# Designing a minibinder against a Wickerhamomyces polyketide cyclase/dehydrase

The surface that the binder covered was largely hydrophobic: a short helical stretch of leucine, proline and aromatic side chains, bordered by loops and the N-terminus. It belonged to a polyketide cyclase/dehydrase from Wickerhamomyces. All structures and outcomes described here were computed, and none was measured in an experiment.

Target sequence: MGRLFVNTEVEINAPPSKVREILLDFKTYNDWNTLIRDPKIEKSSSNSQDPFKLIKGDVLKFFFIPLNGTGYPVVETNTEQEFSWLGVGGHRLIFSGLHFFKFKSIDDGKKTILVHGEDFTGLLVGPFKWFKGGEKEVEKGYTQLSNVIKQRAETSNL

Starting binder, 80 residues: GEEELFRLAIDLFAVVLNEPEGSPEYERRVERIERKYPDPRKYRFFAAYLRREIESGELDEEERRVAEQTIRLIEYILSR

Predicted complex (target, then binder):
Amino acid sequence: MGRLFVNTEVEINAPPSKVREILLDFKTYNDWNTLIRDPKIEKSSSNSQDPFKLIKGDVLKFFFIPLNGTGYPVVETNTEQEFSWLGVGGHRLIFSGLHFFKFKSIDDGKKTILVHGEDFTGLLVGPFKWFKGGEKEVEKGYTQLSNVIKQRAETSNL
Amino acid sequence: GEEELFRLAIDLFAVVLNEPEGSPEYERRVERIERKYPDPRKYRFFAAYLRREIESGELDEEERRVAEQTIRLIEYILSR
């Protein structure tokens, strides 16, 4: 009985820095982001509201559309290669997830493989997997967001 | 079906994580669970899952303790 690891990929005809810029452009999320609305930096160690300055341990406030609810994920990684956060559903022993976006450079930096996924852990993961289509619905939602990011990145790269 | 199992799991964990064994609120939550989930097969299925997780050796000490406490809660419910 393993943990649940969701991992999707999409090729984007734009540099990694462009893809990362779109993901860190919190002020426009409500225009395009199919998973997250009303993003806010809840706590920042640098006392900055600039998402590019986020570091591990900073606290975000996100409305998660599929969950119809607000969460306070904690930034895990914010580099040129990865943006990720840890979300907790109720209690970390019961349900938590490391949500990640990895920006892999290809074609001499001209294109990106966007790796979008989540590493779900906790005692509730098994019961979650019992839902027919639950894992597929998560993968579908992550792929949908990745395709929106792709379209936005490729349009602005023209 | 599977949705009821998921909701049962949530309610059982909520008891274990929030209430001391045998406390008045523990007993009140147990009674509510019994009314909401009358099928004993659901409890047996979830207990079997938790035993497999413990046997996997992949749980840390705290996870193992919560899983064991939840199995005891299931056994308590089934003995009533």

In the starting model, binder helix 1 ran along the target from F131 and W130, past P127 and L124, to I94 and H91. Helix 3 faced target W130 and M1, while helix 4 reached R92, L93 and L123. Each candidate carried one or more binder mutations and was compared with the template, the best design up to that point.

## 1. E3->D

E3->D was predicted to be harmless, ranking about level with the template, and was not adopted. Binder E3, at the start of helix 1, rested against target F131, and so did the aspartate. The extra length of glutamate apparently contributed little here.

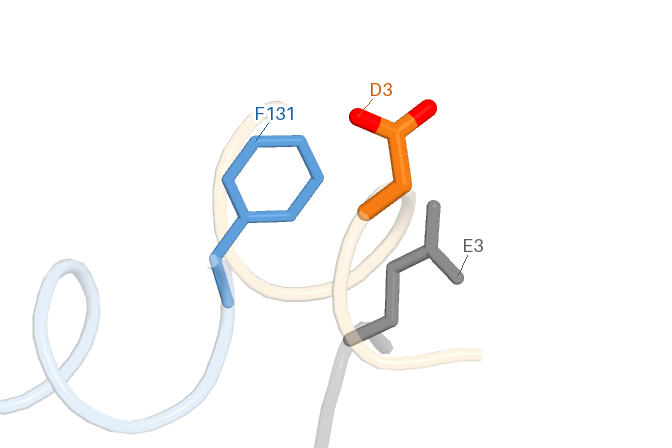
Binder E3->D beside target F131, with the old side chain in gray, the new one in orange and target residues in blue. Each close-up shows one of several predicted models, with close polar atoms joined by dashes; the description keeps to bonds found in a majority of the models.

## 2. E2->D/F6->H/L17->Y/R52->L

E2->D/F6->H/L17->Y/R52->L ranked far lower and was discarded. No reliable placement on the target emerged, so the new contacts were unknown. In the template, binder E2 met target F131, F6 lay among L124, P127, F128 and F131, and L17 covered H91 and I94, while R52 had no consistent partner. A polar histidine in the hydrophobic site of F6 was a plausible cause, though it was not tested alone.

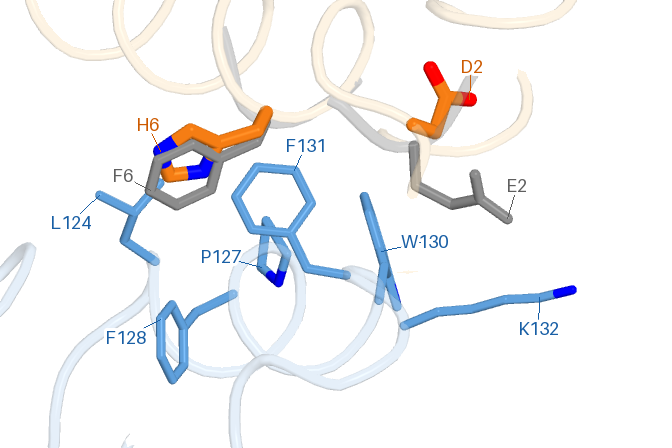
F6->H and E2->D laid onto the earlier design's pose, near target L124, P127, F128, W130, F131 and K132.

## 3. I10->T

I10->T left predicted binding essentially unchanged, and the template stayed. Isoleucine on binder helix 1 leaned on target L124, whereas the smaller, more polar threonine only grazed it. That contact seemed to be a minor one.

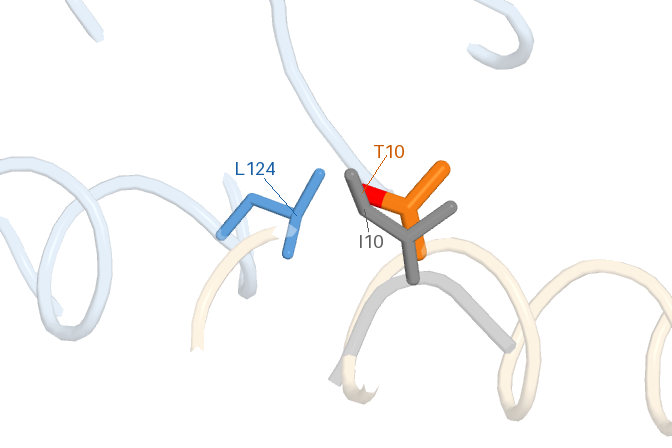
Binder I10->T next to target L124.

## 4. E2->D

On its own, E2->D was predicted to stabilize the complex, and this candidate became the template. Glutamate in the binder's N-terminal loop had lain against target F131, while aspartate only brushed W130 and F131. The contacts did not explain the gain. Aspartate often caps the start of a helix, which might have steadied helix 1.

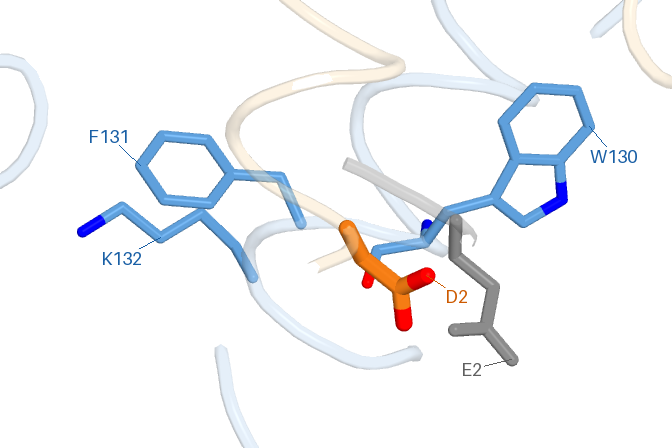
Binder E2->D near target W130, F131 and K132.

## 5. F45->W

F45->W underperformed in silico and was dropped. Phenylalanine on binder helix 3 sat against target W130, but tryptophan found no lasting partner. Binder L5 and F46 also lost W130, and A9 lost P127. The wider ring may have fitted poorly and disturbed its neighbors.

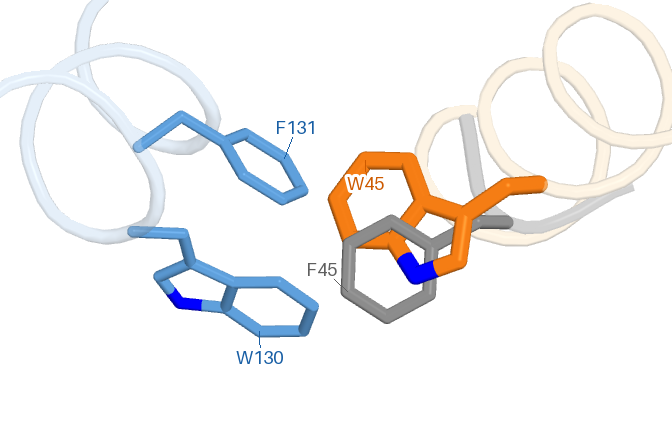
Binder F45->W with target W130 and F131.

## 6. L17->M/E53->Y

Predicted binding was stronger with L17->M/E53->Y, and both mutations were carried forward. Methionine on binder helix 1 kept the leucine's contacts with target H91 and I94. On helix 3, E53 had touched target M1 and hydrogen-bonded to the backbone of M1 and G2. Tyrosine retained the bond to G2 and lay across M1, G2 and L123, while binder Y49 also reached M1. A ring with a hydroxyl could suit this mix of nonpolar side chains and exposed backbone, but neither mutation was isolated.

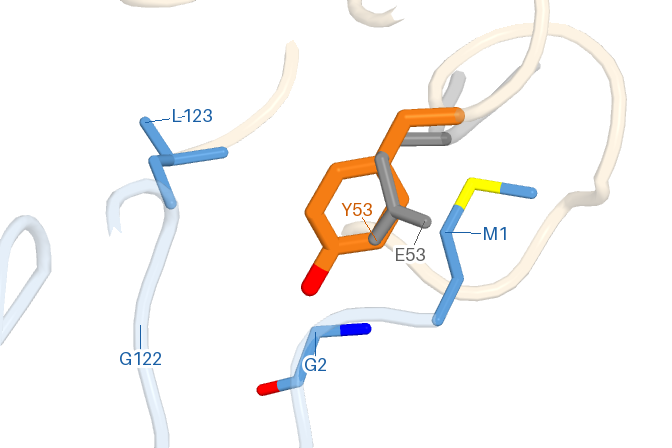
Binder E53->Y with target M1, G2, G122 and L123.

## 7. G1->S/F45->K

G1->S/F45->K was predicted to destabilize the complex greatly and was rejected. Binder G1 had skimmed target W130, F131 and G133, whereas serine made no regular contact. Lysine at 45 reached W130 only faintly, where phenylalanine had rested on it. Binder D2 gained a nonpolar contact with W130 but lost a backbone hydrogen bond to it, and F6 lost L67 and F131. The start of helix 1 seemed to have been unsettled, and either mutation could have contributed.

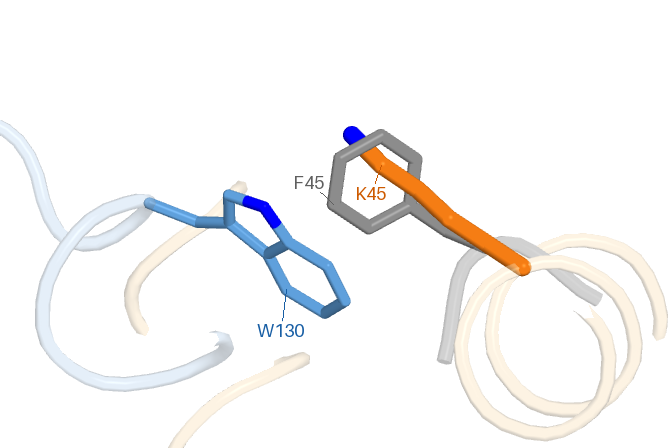
Binder F45->K beside target W130.

## 8. L8->A/E34->A/F45->K/E63->H

The candidate with L8->A/E34->A/F45->K/E63->H outperformed the template in silico and replaced it. Binder positions 8 and 34, on helices 1 and 2, stayed off the interface. This time K45 lay against target W130, as the phenylalanine had, so lysine was tolerable in this setting. Its flexible carbon chain can rest along an aromatic ring.

On binder helix 4, E63 had touched target L93, and histidine reached both L93 and L123, plausibly a better match for leucines than a carboxylate. Binder L5 also gained P127, R52 gained M1, and Y49 gained a hydrogen bond to the L123 backbone. The credit could not be assigned to any one mutation.

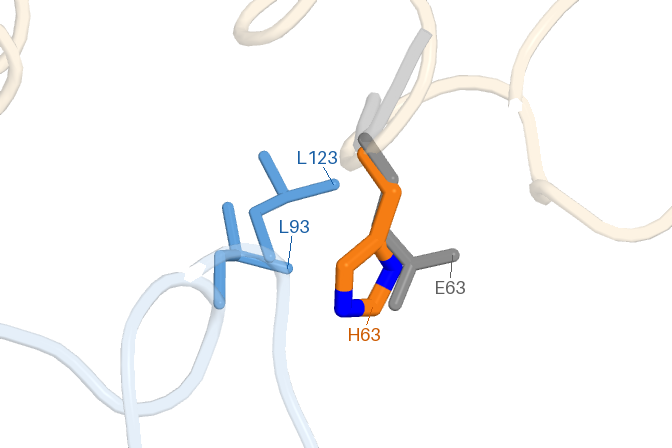
Binder E63->H with target L93 and L123.

## 9. L5->R/R7->Y

L5->R/R7->Y was predicted to be harmful and was not kept. Leucine on binder helix 1 spanned target P127 and W130, but arginine held only W130. The faint contacts of binder R7 with target L67 and F131 disappeared with tyrosine. Although binder F46 picked up W130, a charged side chain may have been a poor substitute between the proline and tryptophan rings.

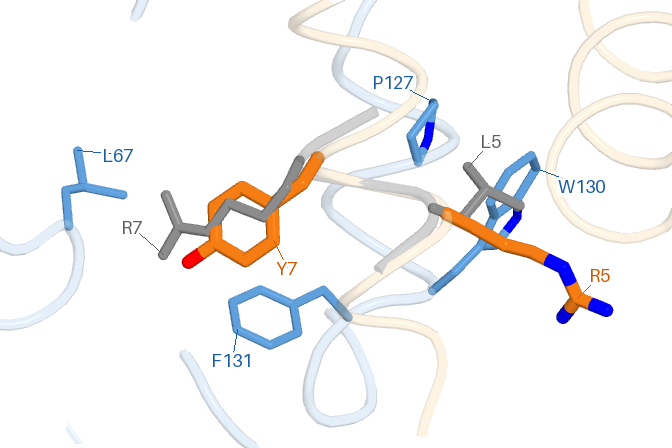
Binder L5->R and R7->Y near target L67, P127, W130 and F131.

## 10. E3->L/L5->Q/R52->Q/V66->I

With E3->L/L5->Q/R52->Q/V66->I, predicted binding was weaker, so the template remained. Binder positions 3, 52 and 66 kept their respective target partners, F131, M1 and L123, and D2 gained F131. Glutamine at 5, like arginine before it, retained W130 but lost P127. This hinted at a preference for a nonpolar residue there, although both replacements came with other mutations.

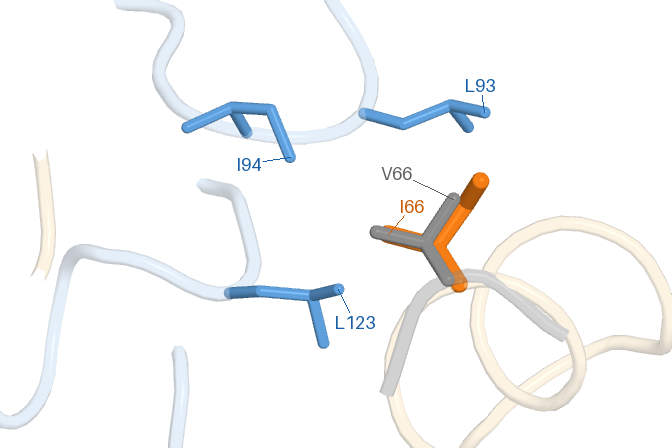
Binder V66->I with target L93, I94 and L123.

## 11. I10->Y/R52->P/E58->M/V66->H

I10->Y/R52->P/E58->M/V66->H ranked much lower and was set aside. The binder shifted on the target. Its Y10 still met L124, and loop residue M58 grazed M1 as glutamate had, but P52 lost M1 and H66 lost L123. Binder L5 lost P127, F6 lost L124 and Y53 lost its hydrogen bond to G2, while F46 gained L124 and Y49 gained L123. Proline may have distorted helix 3, and the larger residues at 10 and 66 could also have displaced the binder.

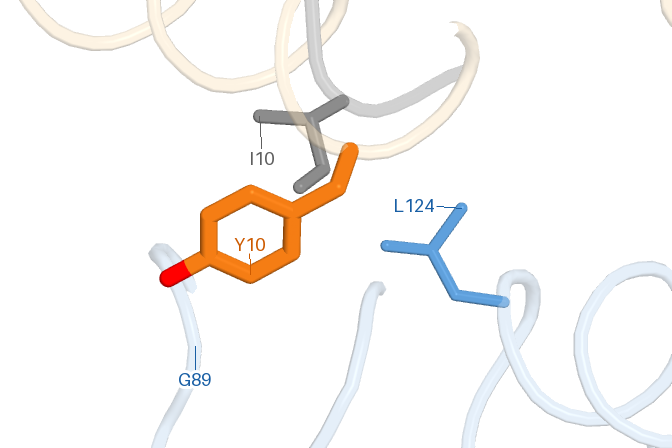
Binder I10->Y with target G89 and L124.

## 12. A9->S/S56->I

A9->S/S56->I fell far below the template in silico and went no further. Serine on binder helix 1 still touched target P127, but brought a hydroxyl to a nonpolar ring. Isoleucine at 56, on helix 3, lost the serine's slight contact with target M1. Nearby contacts rearranged: binder L59 and H63 gained M1 and F46 gained W130, while R52 lost M1, Y53 lost L123 and L5 lost P127. Both regions changed, leaving the cause unresolved.

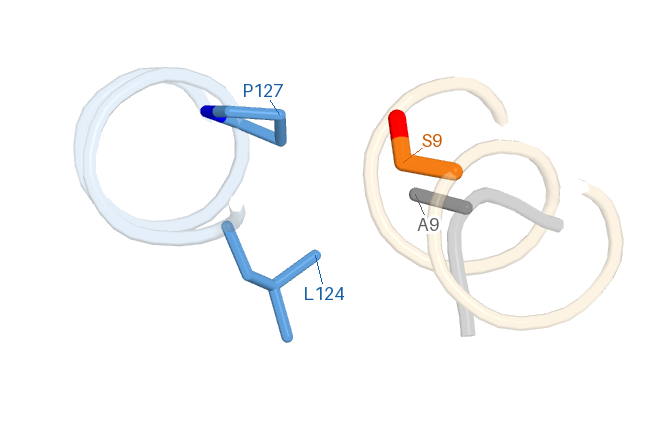
Binder A9->S near target L124 and P127.

## 13. F6->V/E62->D

Predicted binding was much weaker for F6->V/E62->D, which was discarded. Binder F6 had reached target L124, P127, F128 and F131, but valine reached only P127, and binder A9 lost that proline. On helix 4, aspartate preserved both the salt bridge from position 62 to target R92 and the contact with L93. Losing the ring at 6 was therefore the likelier cause, as valine was too short to fill its site.

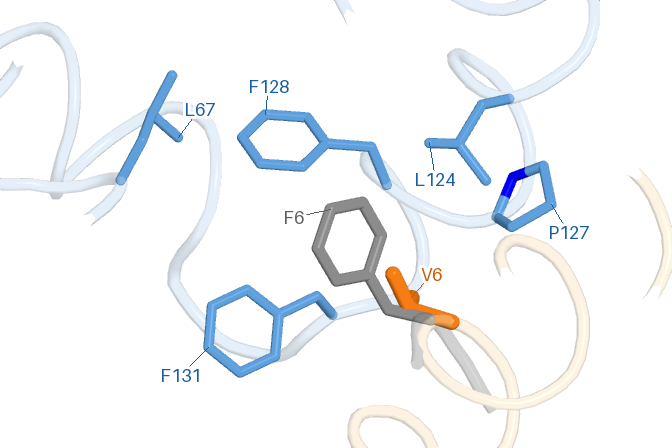
Binder F6->V with target L67, L124, P127, F128 and F131.

## 14. E3->D/R52->I/L59->I/A67->N

E3->D/R52->I/L59->I/A67->N ranked far lower and was rejected. The model could not place this candidate with any certainty. In the template, binder E3 met target F131 and R52 met M1, while L59 in a loop and A67 on helix 4 both touched L123. Since E3->D had been harmless earlier, suspicion fell on the other mutations, including the larger, polar asparagine introduced beside L123.

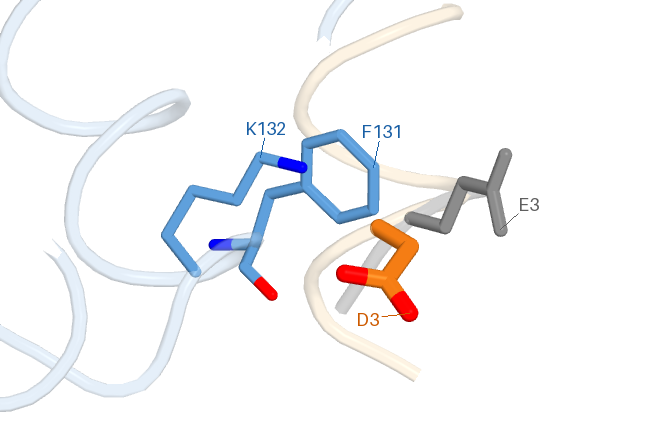
E3->D laid onto the earlier design's pose, near target F131 and K132.

## 15. R7->L

R7->L was predicted to destabilize the complex, and arginine was retained. This residue on binder helix 1 only brushed target L67 and F131, and leucine, like tyrosine earlier, made no sustained contact. Such light contacts hardly explained the decline. A long, charged side chain may simply have suited this position at the rim.

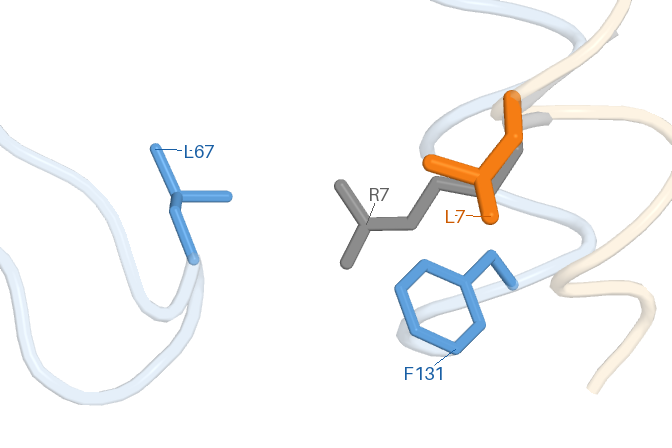
Binder R7->L near target L67 and F131.

## 16. D2->L/V66->L

D2->L/V66->L was predicted to be very harmful and was dropped. Both leucines made more contact than their predecessors. Binder L2 lay against target F128 and F131, where aspartate had skimmed W130 and F131, and L66 added L93 to L123. Binder F46, Y49 and E58 gained L124, L123 and M1 respectively, but E3 lost F131, A9 lost P127 and R52 lost M1. The added bulk may have reseated the binder, or helix 1 may have lost a cap.

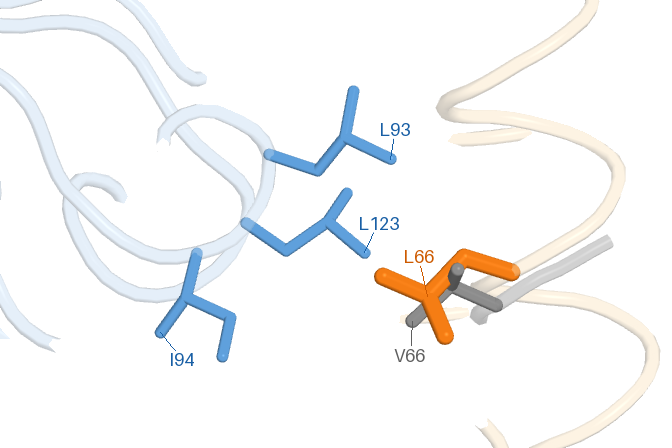
Binder V66->L with target L93, I94 and L123.

## 17. R28->E/Y53->V/I54->P/H63->A

R28->E/Y53->V/I54->P/H63->A performed about as well as the template in silico and did not replace it. Binder positions 28 and 54 remained off the interface. Valine at 53 kept target L123 but gave up M1 and G2, including the hydrogen bond, and alanine at 63 only grazed M1, L93 and L123. Binder Y49 gained L123, while L5 lost P127, R52 lost M1 and L59 lost L123. These losses did not account for the level result, which suggested that Y53 and H63 were not indispensable.

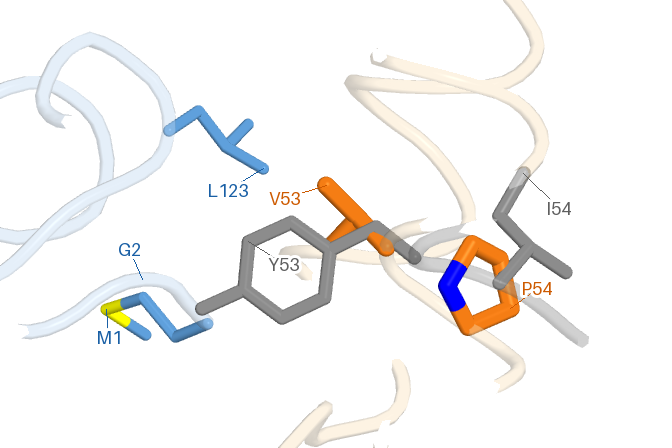
Binder Y53->V and I54->P near target M1, G2 and L123.

## 18. E3->I/H63->I

E3->I/H63->I underperformed by a wide margin in silico and was not adopted. Binder I3 still met target F131, and I63 still met L93 and L123. Binder L5 lost P127, but that had also happened in candidate 17 without an overall penalty, so the contacts left this result unexplained.

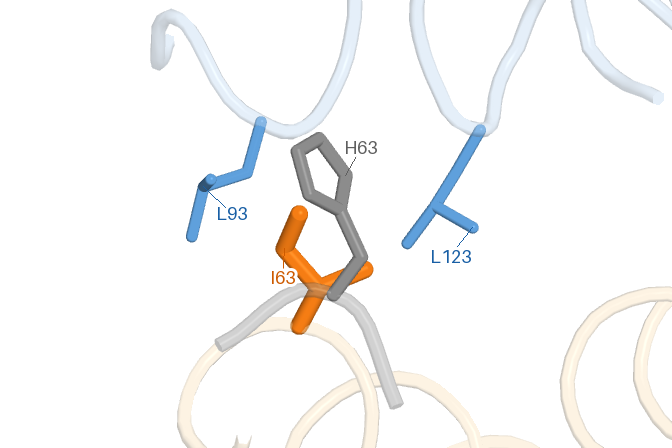
Binder H63->I with target L93 and L123.

## The resulting design

Candidate 8 was the best overall. It ranked far higher than the starting design and had a confidently predicted interface, carrying E2->D/L8->A/L17->M/E34->A/F45->K/E53->Y/E63->H.

Final sequence: GDEELFRAAIDLFAVVMNEPEGSPEYERRVERIARKYPDPRKYRKFAAYLRRYIESGELDEEHRRVAEQTIRLIEYILSR

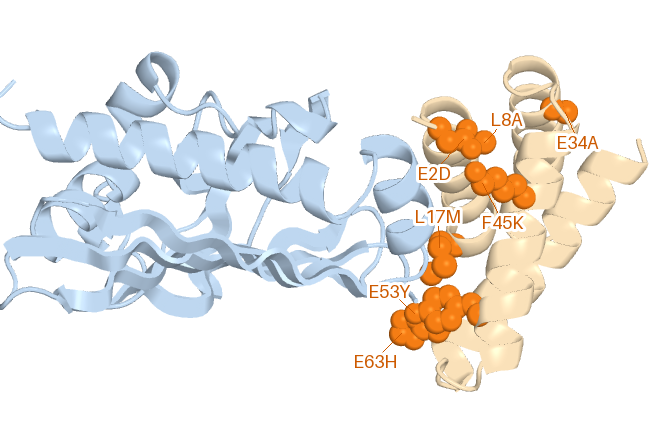
The whole final complex, with the target in pale blue, the binder in pale orange and side chains that differ from the start as orange spheres.

## What this target wants from a binder

The predictions favored close nonpolar coverage of target L123, L124, P127, F128, W130 and F131. On binder helix 1, this meant phenylalanine at 6, leucine at 5 and alanine at 9, although the mutations testing these positions always came in combinations. Aspartate at 2 was the only mutation predicted to help by itself, and arginine at 7 was preferred to leucine. Positions 3 and 10 tolerated aspartate and threonine respectively.

Several other contacts persisted without being tested in isolation. Binder F13 covered target I94, L123 and L124, with M17 extending to H91. Binder Y49 lay on P127 and W130 while hydrogen-bonding to the backbone of L123 and G126, and acidic E62 paired with R92. Binder L59, V66 and A67 surrounded target L123, and R52 reached M1. Tyrosine at 53 and histidine at 63 arrived in higher-ranking candidates but appeared replaceable, and position 45 accommodated phenylalanine or, in one setting, lysine beside W130.

The predictions disfavored tryptophan at binder position 45. They also went against candidates with a smaller or polar residue at 6, polar residues at 5 or 9, larger residues at 66, or any tested replacement of R52. Hydrophobic substitutions at the rim, at positions 2, 3 and 7, appeared only in lower-ranking candidates, so even on this nonpolar surface the predictions favored keeping the binder's edge polar.